# A nanobody against a winged helix-turn-helix transcriptional regulator from the TACK group

Target: MPCGRRSTRKEKPVEGGKEGAKLDDLSKKILDTMKKLGKPVKCGDIAKELGVPVQQVTGKMRSLMKSGLVKKGEGGTYTLA

Starting nanobody, numbered straight along the chain as the target is: QVQLQESGGGLVQAGGSLRLSCAASGSDSEIFAVDWDRQAPGKQRELVATIFGYAPPDYADSVKGRFTISRDNAKNTVYLQMNSLKPEDTAVYYCNALALSPSYYVSRYWGQGTQVTVSS

Here is the predicted structure of the unmutated complex.
């Protein structure tokens, strides 16, 4: 079974790296919240902590997983990678 | 920016073992994952193993039970212990790291590669 998809370059390995993508403010807040809580959490728990609609968190969570910063856990939870 | 230096490659007989190292330096960035990839002549690069900060490590099916990825945080070094080596494991092995800068840029950095050759 394949590991999760990475959102980095698909070119052959070269020494060093390419210019990275900047996370937006909501993504920063989601990551900070996950570090603060320190356990697997659902998008709803993150949304409650941040005071935002859960749909905004679920949308960003998909992007964060594609970037490789977050993994899906058990029972619809997410953890830092 | 993150700089990665692989070491530990070489020539080994089938059934033997090697330990690869990937030393990280030169950055304030947080490392979220370190991968070992390999590329054999005429083949596509493949993911071999990944070590994460929080999640359990992941392995390609072809190396499960033979290879172990681990980390020494004090030395900022990730290891790939390769046991029961087969000629099919012959490849250039690259480490790469997924990093988040203090300015919240997500980047992937690659080492130069180290050759592993397994003779029959």
């Amino acid at each position: 079974m394949p590991c999760g998809r990475r959102s980095t370059r698909k070119e052959k390995p070269v020494e060093g790296g390419k210019e990275g993508a900047k996370l937006d403010d909501l993504s920063k807040k989601i990551l900070d919240t996950m570090k603060k809580l320190g356990k697997p959490v659902k998008c709803g728990d993150i949304a409650k902590e941040l005071g935002v609609p859960v749909q905004q968190v679920t949308g960003k969570m998909r992007s964060l997983m594609k970037s490789g910063l977050v993994k899906k856990g058990e029972g619809g939870t997410y953890t830092l990678a | 920016q993150v700089q990665l230096q692989e070491s530990g490659g070489g020539l080994v007989q089938a059934g033997g073992s090697l330990r690869l190292s990937c030393a990280a330096s030169g950055s304030d960035s947080e490392i979220f994952a370190v991968d070992w990839d390999r590329q054999a002549p005429g083949k596509q690069r493949e993911l071999v193993a990944t070590i994460f900060g929080y999640a359990p490590p992941d392995y390609a099916d072809s190396v499960k039970g033979r290879f172990t990825i681990s980390r020494d945080n004090a030395k900022n070094t990730v290891y790939l212990q390769m046991n029961s080596l087969k000629p099919e494991d012959t490849a250039v092995y690259y480490c790469n790291a997924l990093a988040l800068s203090p300015s919240y840029y997500v980047s992937r950095y690659w080492g130069q590669g180290t050759q592993v050759t397994v003779s029959s």

Every structure and every effect on binding below is computed by a prediction model, so treat them as reasonable guesses, not measurements.

## The second loop and the target's tail

Suppose the nanobody's tyrosine 54 to arginine swap were present in the starting design, our first running best. Would this binder be predicted to become a poorer binder of the target?

Yes, a far poorer one by prediction, so tyrosine stays. Tyr54 sits in CDR2, the second binding loop. It packs on the target's Leu80 and Ala81, at the very end of the target chain, and its backbone hydrogen-bonds with the backbone of Ala81. With arginine the model finds no arrangement it trusts, so there are no new contacts to read. One likely reason is that arginine brings a positive charge to a spot with a lysine, the target's Lys35, not far off.

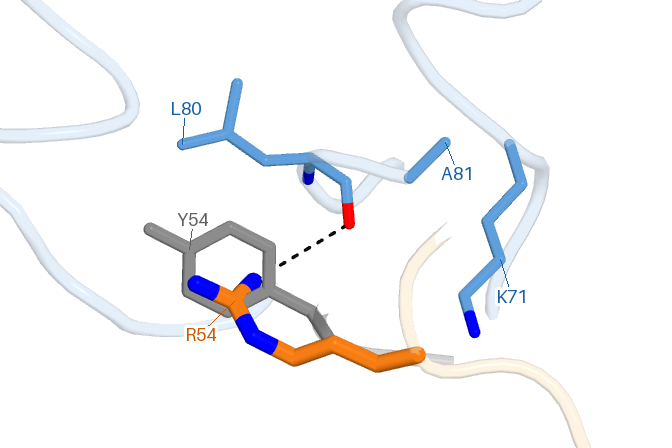
Close-up of tyrosine 54 to arginine, with the old side chain gray, the new one orange and the target's Lys71, Leu80 and Ala81 blue. Each close-up shows one of several predicted models, with close polar atoms joined by dashes; the discussion ignores those that don't recur across predictions.

## The third loop against the target's helices

Would you expect valine 106 to tryptophan to help this binder engage the target?

No, the prediction is that it should hinder engagement, and the running best is unchanged. Val106 lies in CDR3, the third binding loop. It packs on the target's Leu23 and shares a backbone-to-backbone hydrogen bond with Ala21. Tryptophan keeps both, adds a backbone bond with Gly20, and spreads over Ala21, Ser67 and Leu69 as well. More contact, then, yet a worse prediction. Perhaps the much larger side chain costs more to fit in than its extra contacts repay.

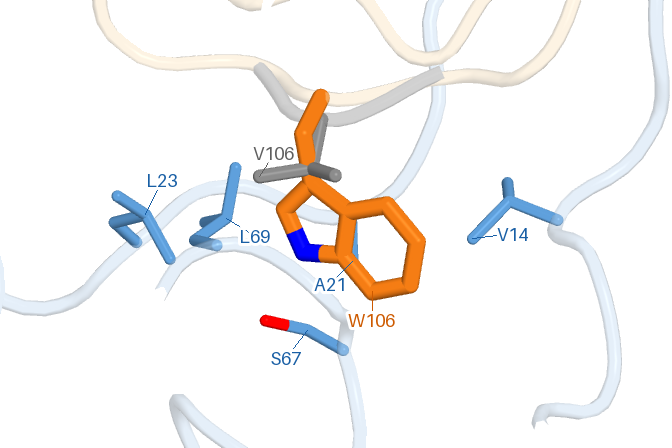
Close-up of valine 106 to tryptophan, with the target's Val14, Ala21, Leu23, Ser67 and Leu69.

Is a four-part swap in CDR3, leucine 98 to aspartate, leucine 100 to isoleucine, tyrosine 104 to leucine and serine 107 to tyrosine, expected to be affinity-enhancing or affinity-reducing?

Expected to be reducing, and by a large margin; none of the four is kept. In the running best, Leu98 packs on the target's Gly68 and Leu69, and Leu100 on Leu23. Tyr104 does the most: it packs on Leu23 and Lys28, hydrogen-bonds to Asp32, and pairs backbone to backbone with Leu23. Ser107 only grazes Lys18 and Gly20. The changed design yields no dependable pose. Aspartate's charge is a poor match for the greasy contact Leu98 made, which may contribute, but the four swaps came together and none can be singled out.

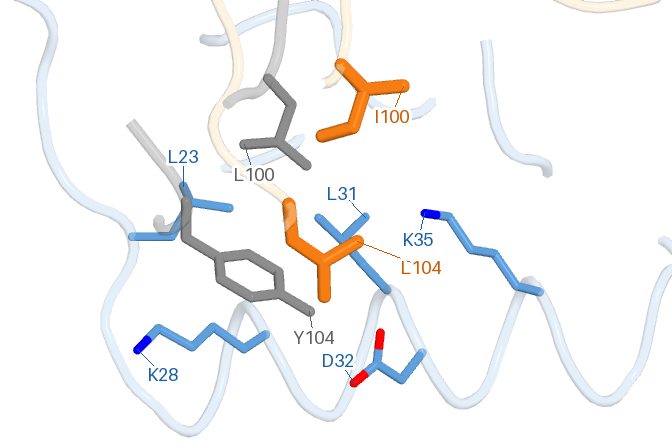
Close-up of tyrosine 104 to leucine and leucine 100 to isoleucine, laid onto the earlier design's pose, with the target's Leu23, Lys28, Leu31, Asp32 and Lys35.

I'm curious, and would appreciate your insight, about whether tyrosine 104 to lysine, made alone, is predicted to leave the target bound more firmly than the running best does.

No, far less firmly by prediction, and tyrosine stays. This swap tests position 104 by itself. Lysine could in principle suit the target's acidic Asp32, but the model can't place this binder with confidence. Lysine has no aromatic ring to lay against Leu23 and Lys28, and that loss is a plausible reason.

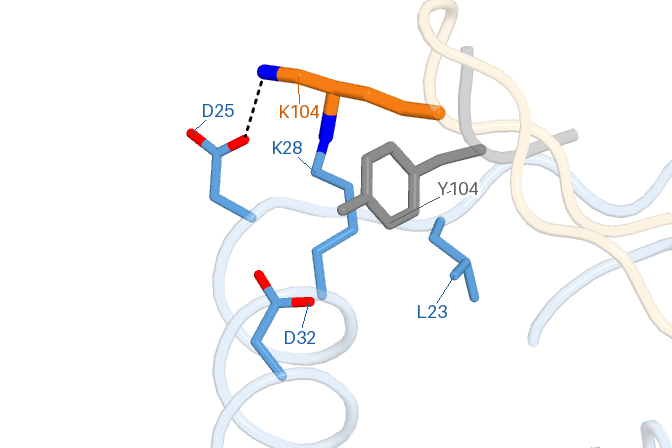
Close-up of tyrosine 104 to lysine, with the target's Leu23, Asp25, Lys28 and Asp32.

## Swaps shared between loops

Say what phenylalanine 52 to tyrosine, leucine 100 to arginine, serine 103 to aspartate and tyrosine 109 to threonine, all together, are predicted to do to the interaction with the target.

They loosen it greatly, according to the prediction, and the running best carries on without them. Phe52, in CDR2, packs on the target's Lys71 and Ala81, while Leu100, in CDR3, packs on Leu23. The other two CDR3 residues matter less to the contact: Ser103 just brushes Lys22, and Tyr109 just brushes Gly17. Once again no trustworthy pose emerges. Putting a charged arginine where Leu100 met a greasy leucine is a reasonable suspect, but nothing here separates it from its three companions.

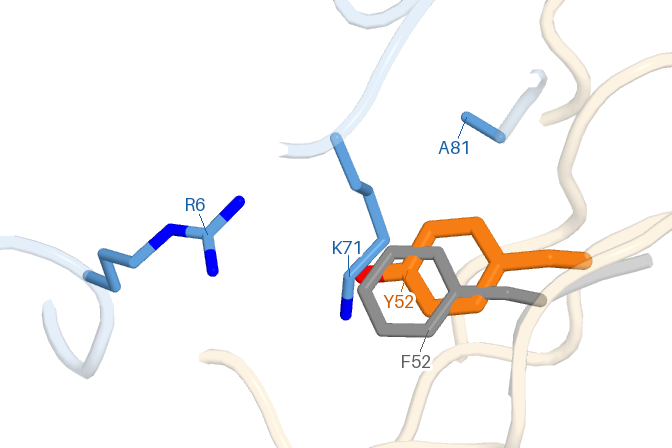
Close-up of phenylalanine 52 to tyrosine, with the target's Arg6, Lys71 and Ala81.

Is this binder predicted to be improved by phenylalanine 32 to glycine, leucine 98 to histidine, tyrosine 105 to tryptophan and tyrosine 109 to threonine, made as one design?

It appears not; predicted binding worsens sharply, and all four are dropped. Phe32, in CDR1, the first binding loop, packs on the target's Leu69, next to where Leu98 packs on Gly68 and Leu69. Tyr105 packs on Ala21 and Lys22, and Tyr109 is at the fringe near Gly17. The model offers no pose worth reading. Glycine has no side chain to replace the phenylalanine ring, which may weaken the contact with Leu69, though the blame can't be divided among the four.

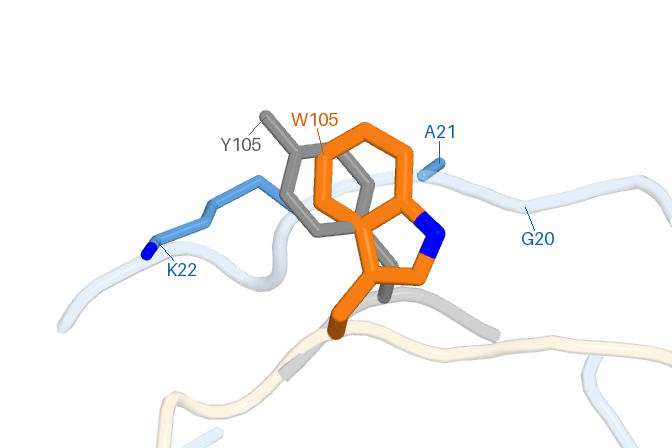
Close-up of tyrosine 105 to tryptophan, with the target's Gly20, Ala21 and Lys22.

## The second loop beside Lys71 and Ala81

Suppose aspartate 58 to glutamate were present. Would this binder be predicted to become a poorer binder of the target?

No, a better one by prediction, so Glu58 joins the running best. Asp58, at the far end of CDR2, makes no steady contact with the target. Glutamate forms a salt bridge with the target's Lys71, and nearby Ala55 gains a backbone-to-backbone hydrogen bond with Ala81. Both side chains are acidic, but glutamate is longer, which probably lets its charge reach the lysine.

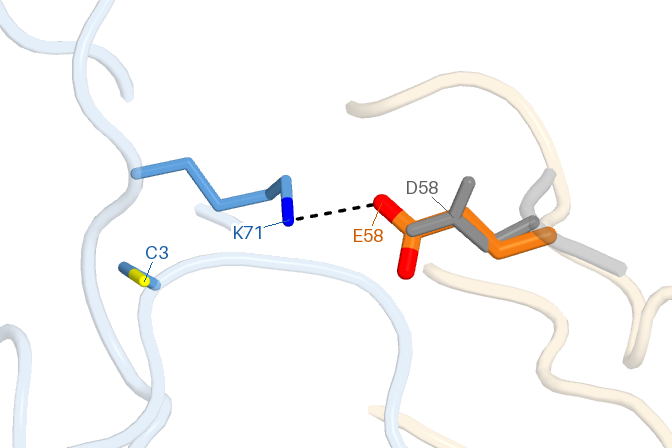
Close-up of aspartate 58 to glutamate, with the target's Cys3 and Lys71.

Would you expect glycine 53 to lysine to help this binder, now carrying Glu58, engage the target?

Yes, it should help, the model predicts, and Lys53 is carried forward too. The contacts don't explain why. Gly53, in CDR2, shares a backbone-to-backbone hydrogen bond with the target's Ala81. With lysine that bond is gone, and the new residue does little more than touch Ala81. The gain is best taken as a prediction without a visible cause.

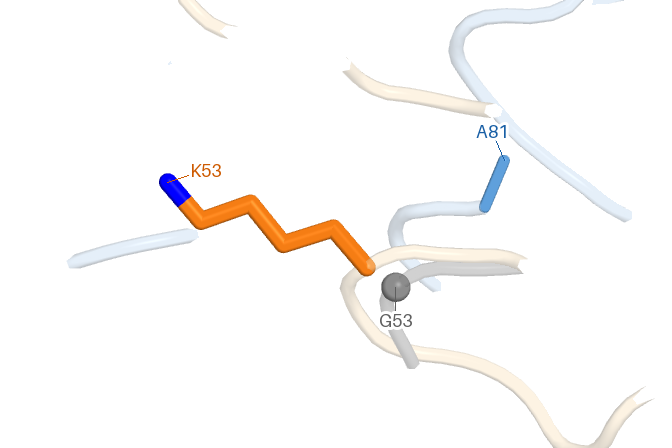
Close-up of glycine 53 to lysine, with the target's Ala81.

Is tyrosine 54 to leucine expected to be affinity-enhancing or affinity-reducing in this updated design?

Expected to be reducing, and strongly, so Tyr54 remains. The puzzle is that leucine appears to do the same job: it packs on the target's Leu80 and Ala81 and keeps the backbone pairing with Ala81. Leucine does lack tyrosine's ring and hydroxyl, but the listed contacts show no loss that would account for so large a drop.

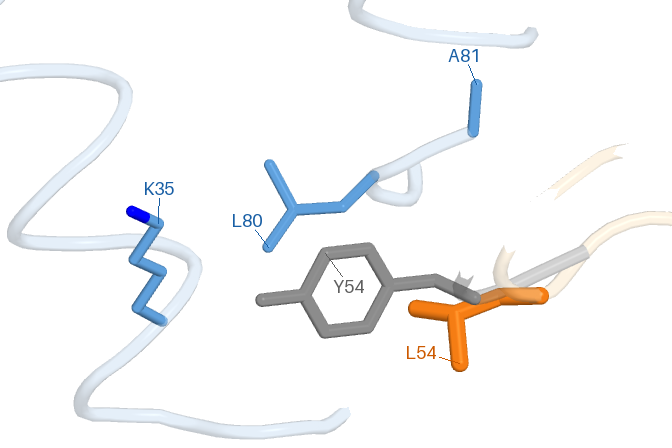
Close-up of tyrosine 54 to leucine, with the target's Lys35, Leu80 and Ala81.

I'm curious, and would appreciate your insight, about whether tyrosine 54 to threonine is predicted to leave the target bound more firmly than the running best does.

No, far less firmly by prediction, and tyrosine is kept again. Threonine's side chain hydrogen-bonds to the backbone of the target's Leu80 and Ala81, and the residue's own backbone still pairs with Ala81. Lys53 also gains a backbone bond there. What goes is the packing, both tyrosine's own and that of neighbouring Ala55 on Ala81. Threonine is much smaller, so the extra polar contacts may not make up for the lost surface.

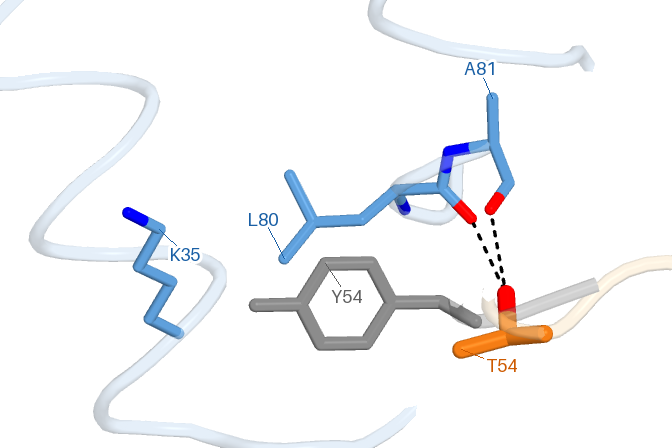
Close-up of tyrosine 54 to threonine, with the target's Lys35, Leu80 and Ala81.

Say what phenylalanine 52 to histidine, alanine 55 to leucine, glutamate 58 to threonine and leucine 100 to isoleucine are together predicted to do to the interaction with the target.

They loosen it, by prediction, and the running best keeps its own residues at all four positions. His52 still packs on the target's Ala81 but no longer on Lys71. Leu55 packs on both, as Ala55 did. Ile100 only skims Leu23 and Leu31, where Leu100 packed on Leu23. Thr58 has no charge, so the salt bridge with Lys71 disappears, which may be part of the trouble. Elsewhere, Val106 gains packing on Leu69, while Tyr105 loses Lys22 and Ser107 loses a hydrogen bond to the backbone of Gly20. The shares can't be told apart.

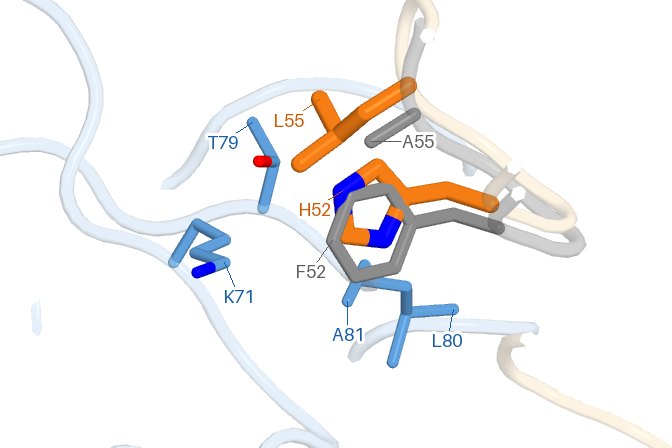
Close-up of alanine 55 to leucine and phenylalanine 52 to histidine, with the target's Lys71, Thr79, Leu80 and Ala81.

## All three loops together

Is this binder predicted to be improved by serine 29 to aspartate, tyrosine 54 to arginine, alanine 55 to lysine and tyrosine 105 to arginine, made together?

It appears so, and the prediction makes all four part of the running best. Position 29, in CDR1, touches nothing steadily before or after. Arg54 still packs on the target's Leu80 and Ala81 and hydrogen-bonds to the backbone of Ala81, despite lying near the like-charged Lys35. Lys55 gives up Lys71 but hydrogen-bonds to Thr79 and stays on Ala81. Arg105 packs on Gly20 and Ala21 and hydrogen-bonds to the backbone of Gly20. Tyr104 now also packs on Asp32, while Glu58 loses its bridge to Lys71. The long side chains combine polar and packing contacts, which may help, but the credit belongs to the set. Arginine 54 alone, in the starting design, was predicted to be far worse.

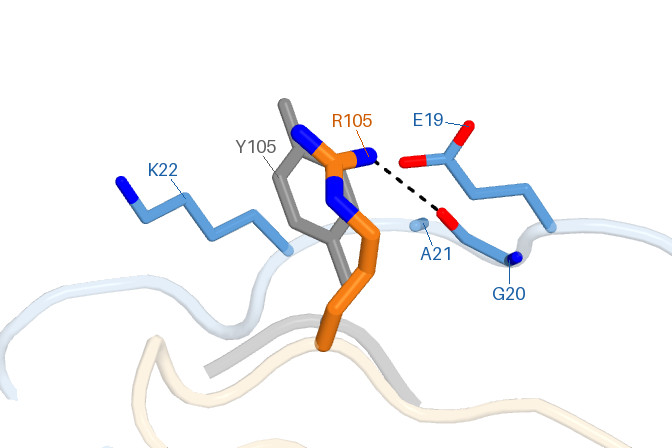
Close-up of tyrosine 105 to arginine, with the target's Glu19, Gly20, Ala21 and Lys22.

Suppose lysine 55 to arginine were present. Would this binder be predicted to become a poorer binder of the target?

No, about as good as before by prediction, so Lys55 simply stays. Arginine keeps the hydrogen bond to the target's Thr79 and the packing on Ala81, and adds packing on Lys71. Phe32 gains contact with Ala81, and the framework's Leu47 with Arg9. The two side chains are both long and positively charged, which probably makes them near-equivalents here.

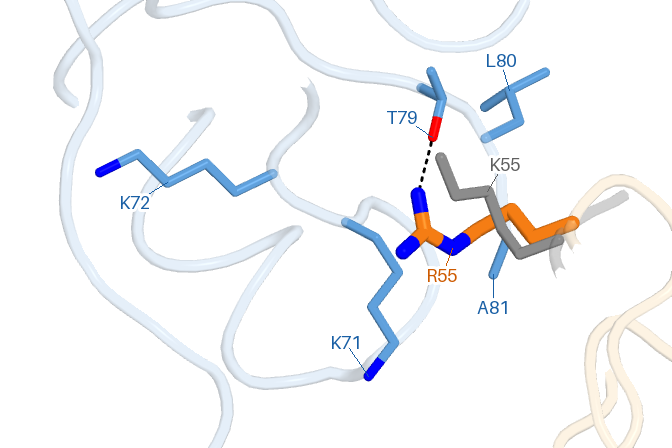
Close-up of lysine 55 to arginine, with the target's Lys71, Lys72, Thr79, Leu80 and Ala81.

## The third loop, and its neighbour in the first

Would you expect leucine 98 to isoleucine to help this binder engage the target?

No, it should hinder engagement, the model predicts, and leucine remains. Leu98 packs firmly on the target's Gly68 and Leu69, but isoleucine meets them, and Ser67, only lightly. Phe32 picks up Ala81 and Leu100 picks up Leu69, without rescuing the prediction. The two side chains are equally greasy and equal in size, so the different branching is the likely cause.

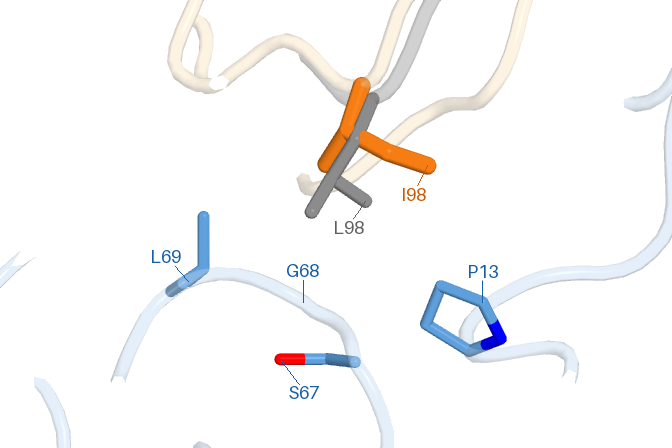
Close-up of leucine 98 to isoleucine, with the target's Pro13, Ser67, Gly68 and Leu69.

Is tyrosine 104 to asparagine expected to be affinity-enhancing or affinity-reducing?

Expected to be strongly reducing, so Tyr104 stays. In the running best it packs on the target's Leu23, Lys28 and Asp32, hydrogen-bonds to Asp32, and pairs through its backbone with Leu23. With asparagine, the model loses confidence in where the binder sits. Asparagine is polar but small and has no ring, so the lost packing is again a fair inference.

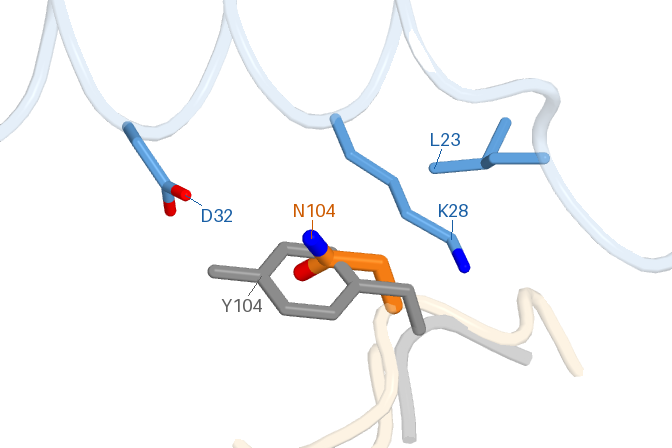
Close-up of tyrosine 104 to asparagine, with the target's Leu23, Lys28 and Asp32.

I'm curious, and would appreciate your insight, about whether aspartate 35 to alanine is predicted to leave the target bound more firmly than the running best does.

No, just as firmly by prediction, and the running best keeps its aspartate. Asp35, in CDR1, forms a salt bridge with the target's Arg9. Alanine has no charge, and that bridge vanishes. Meanwhile Glu58 regains its salt bridge with Lys71, which may offset the loss.

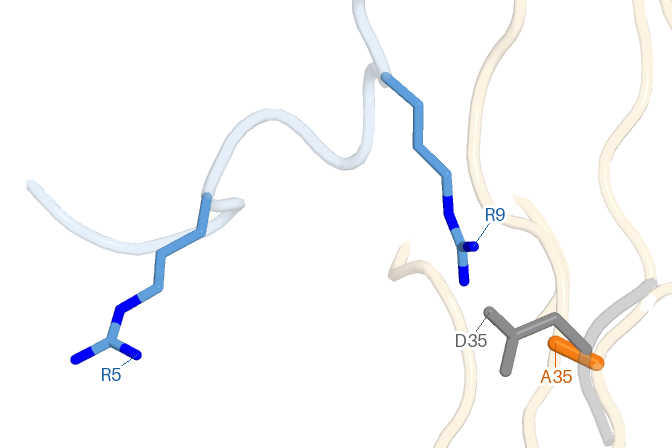
Close-up of aspartate 35 to alanine, with the target's Arg5 and Arg9.

Say what tyrosine 109 to histidine is predicted to do to the interaction with the target.

Nothing notable; the interaction is expected to hold, and tyrosine is left in place. Tyr109, near the end of CDR3, only grazes the target's Gly16, and histidine makes no steady contact at all. With so little contact to lose, a neutral prediction is unsurprising.

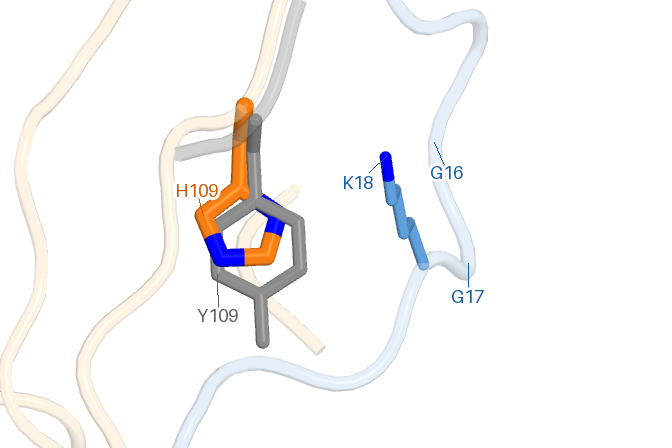
Close-up of tyrosine 109 to histidine, with the target's Gly16, Gly17 and Lys18.

Is this binder predicted to be improved by leucine 98 to phenylalanine, serine 107 to proline, arginine 108 to tyrosine and tyrosine 109 to threonine, all at once?

It appears not; predicted binding worsens greatly, and none is adopted. Leu98 packs on the target's Gly68 and Leu69, Ser107 skirts Glu19 and Gly20, and Arg108 lies near the like-charged Arg9. Removing that positive charge might look helpful, yet the combined design gives no reliable pose. Phenylalanine is bulkier than leucine and may not fit the same spot, but the four swaps can't be separated.

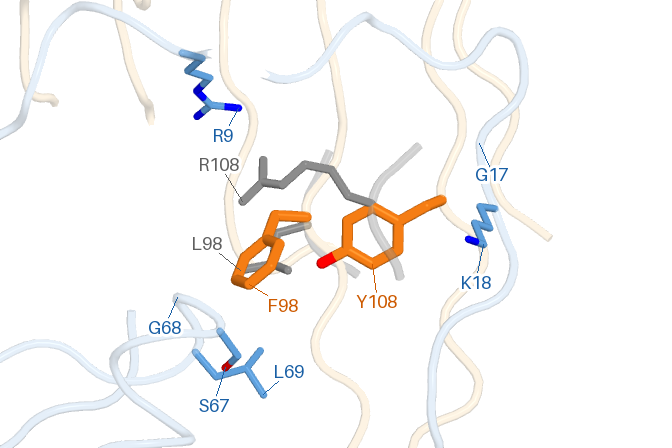
Close-up of arginine 108 to tyrosine and leucine 98 to phenylalanine, laid onto the earlier design's pose, with the target's Arg9, Gly17, Lys18, Ser67, Gly68 and Leu69.

## The whole interface

The overall best is the design carrying Asp29, Lys53, Arg54, Lys55, Glu58 and Arg105. It is predicted to bind far better than the starting nanobody, in a pose the model holds with confidence.

Final nanobody: QVQLQESGGGLVQAGGSLRLSCAASGSDDEIFAVDWDRQAPGKQRELVATIFKRKPPEYADSVKGRFTISRDNAKNTVYLQMNSLKPEDTAVYYCNALALSPSYRVSRYWGQGTQVTVSS

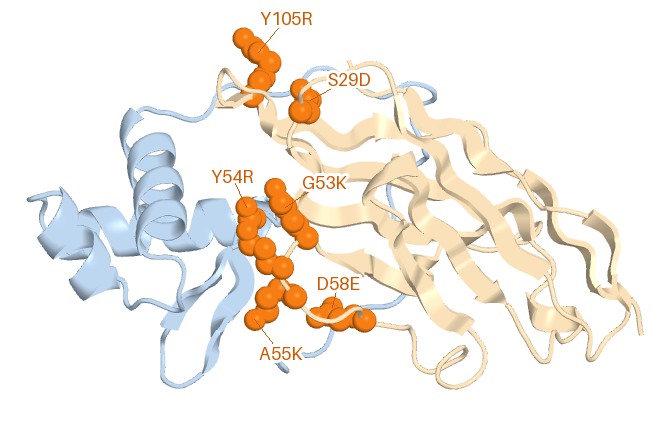
The whole final complex, target pale blue and binder pale orange, with the side chains that differ from the start as orange spheres.

## What this target wants from a binder

The predictions favor a tyrosine at binder position 104, against the target's Leu23, Lys28 and Asp32. Lysine and asparagine each fail there alone, and leucine fails in company. They also favor leucine at 98, against Gly68 and Leu69: isoleucine is worse alone, and aspartate, histidine and phenylalanine appear only in failing sets. Valine suits 106 better than tryptophan does.

Near the target's tail, a long, positively charged side chain suits position 55, with lysine and arginine about equal. Lysine at 53 is favored for no visible reason. Glutamate at 58 beats aspartate, although its bridge to Lys71 comes and goes. Position 54 depends on its surroundings: leucine and threonine lose to tyrosine, while arginine fails alone in the starting design but succeeds within a set. Arginine at 105 is promising, though never tested alone.

Positions 35 and 109 look tolerant, at least of alanine and histidine respectively. Keep Phe32, Phe52 and Leu100 as a cautious default, since their replacements failed only in groups. Above all, the predictions advise against trading away Tyr104's ring or Leu98's shape, and against assuming that more contacts mean better binding.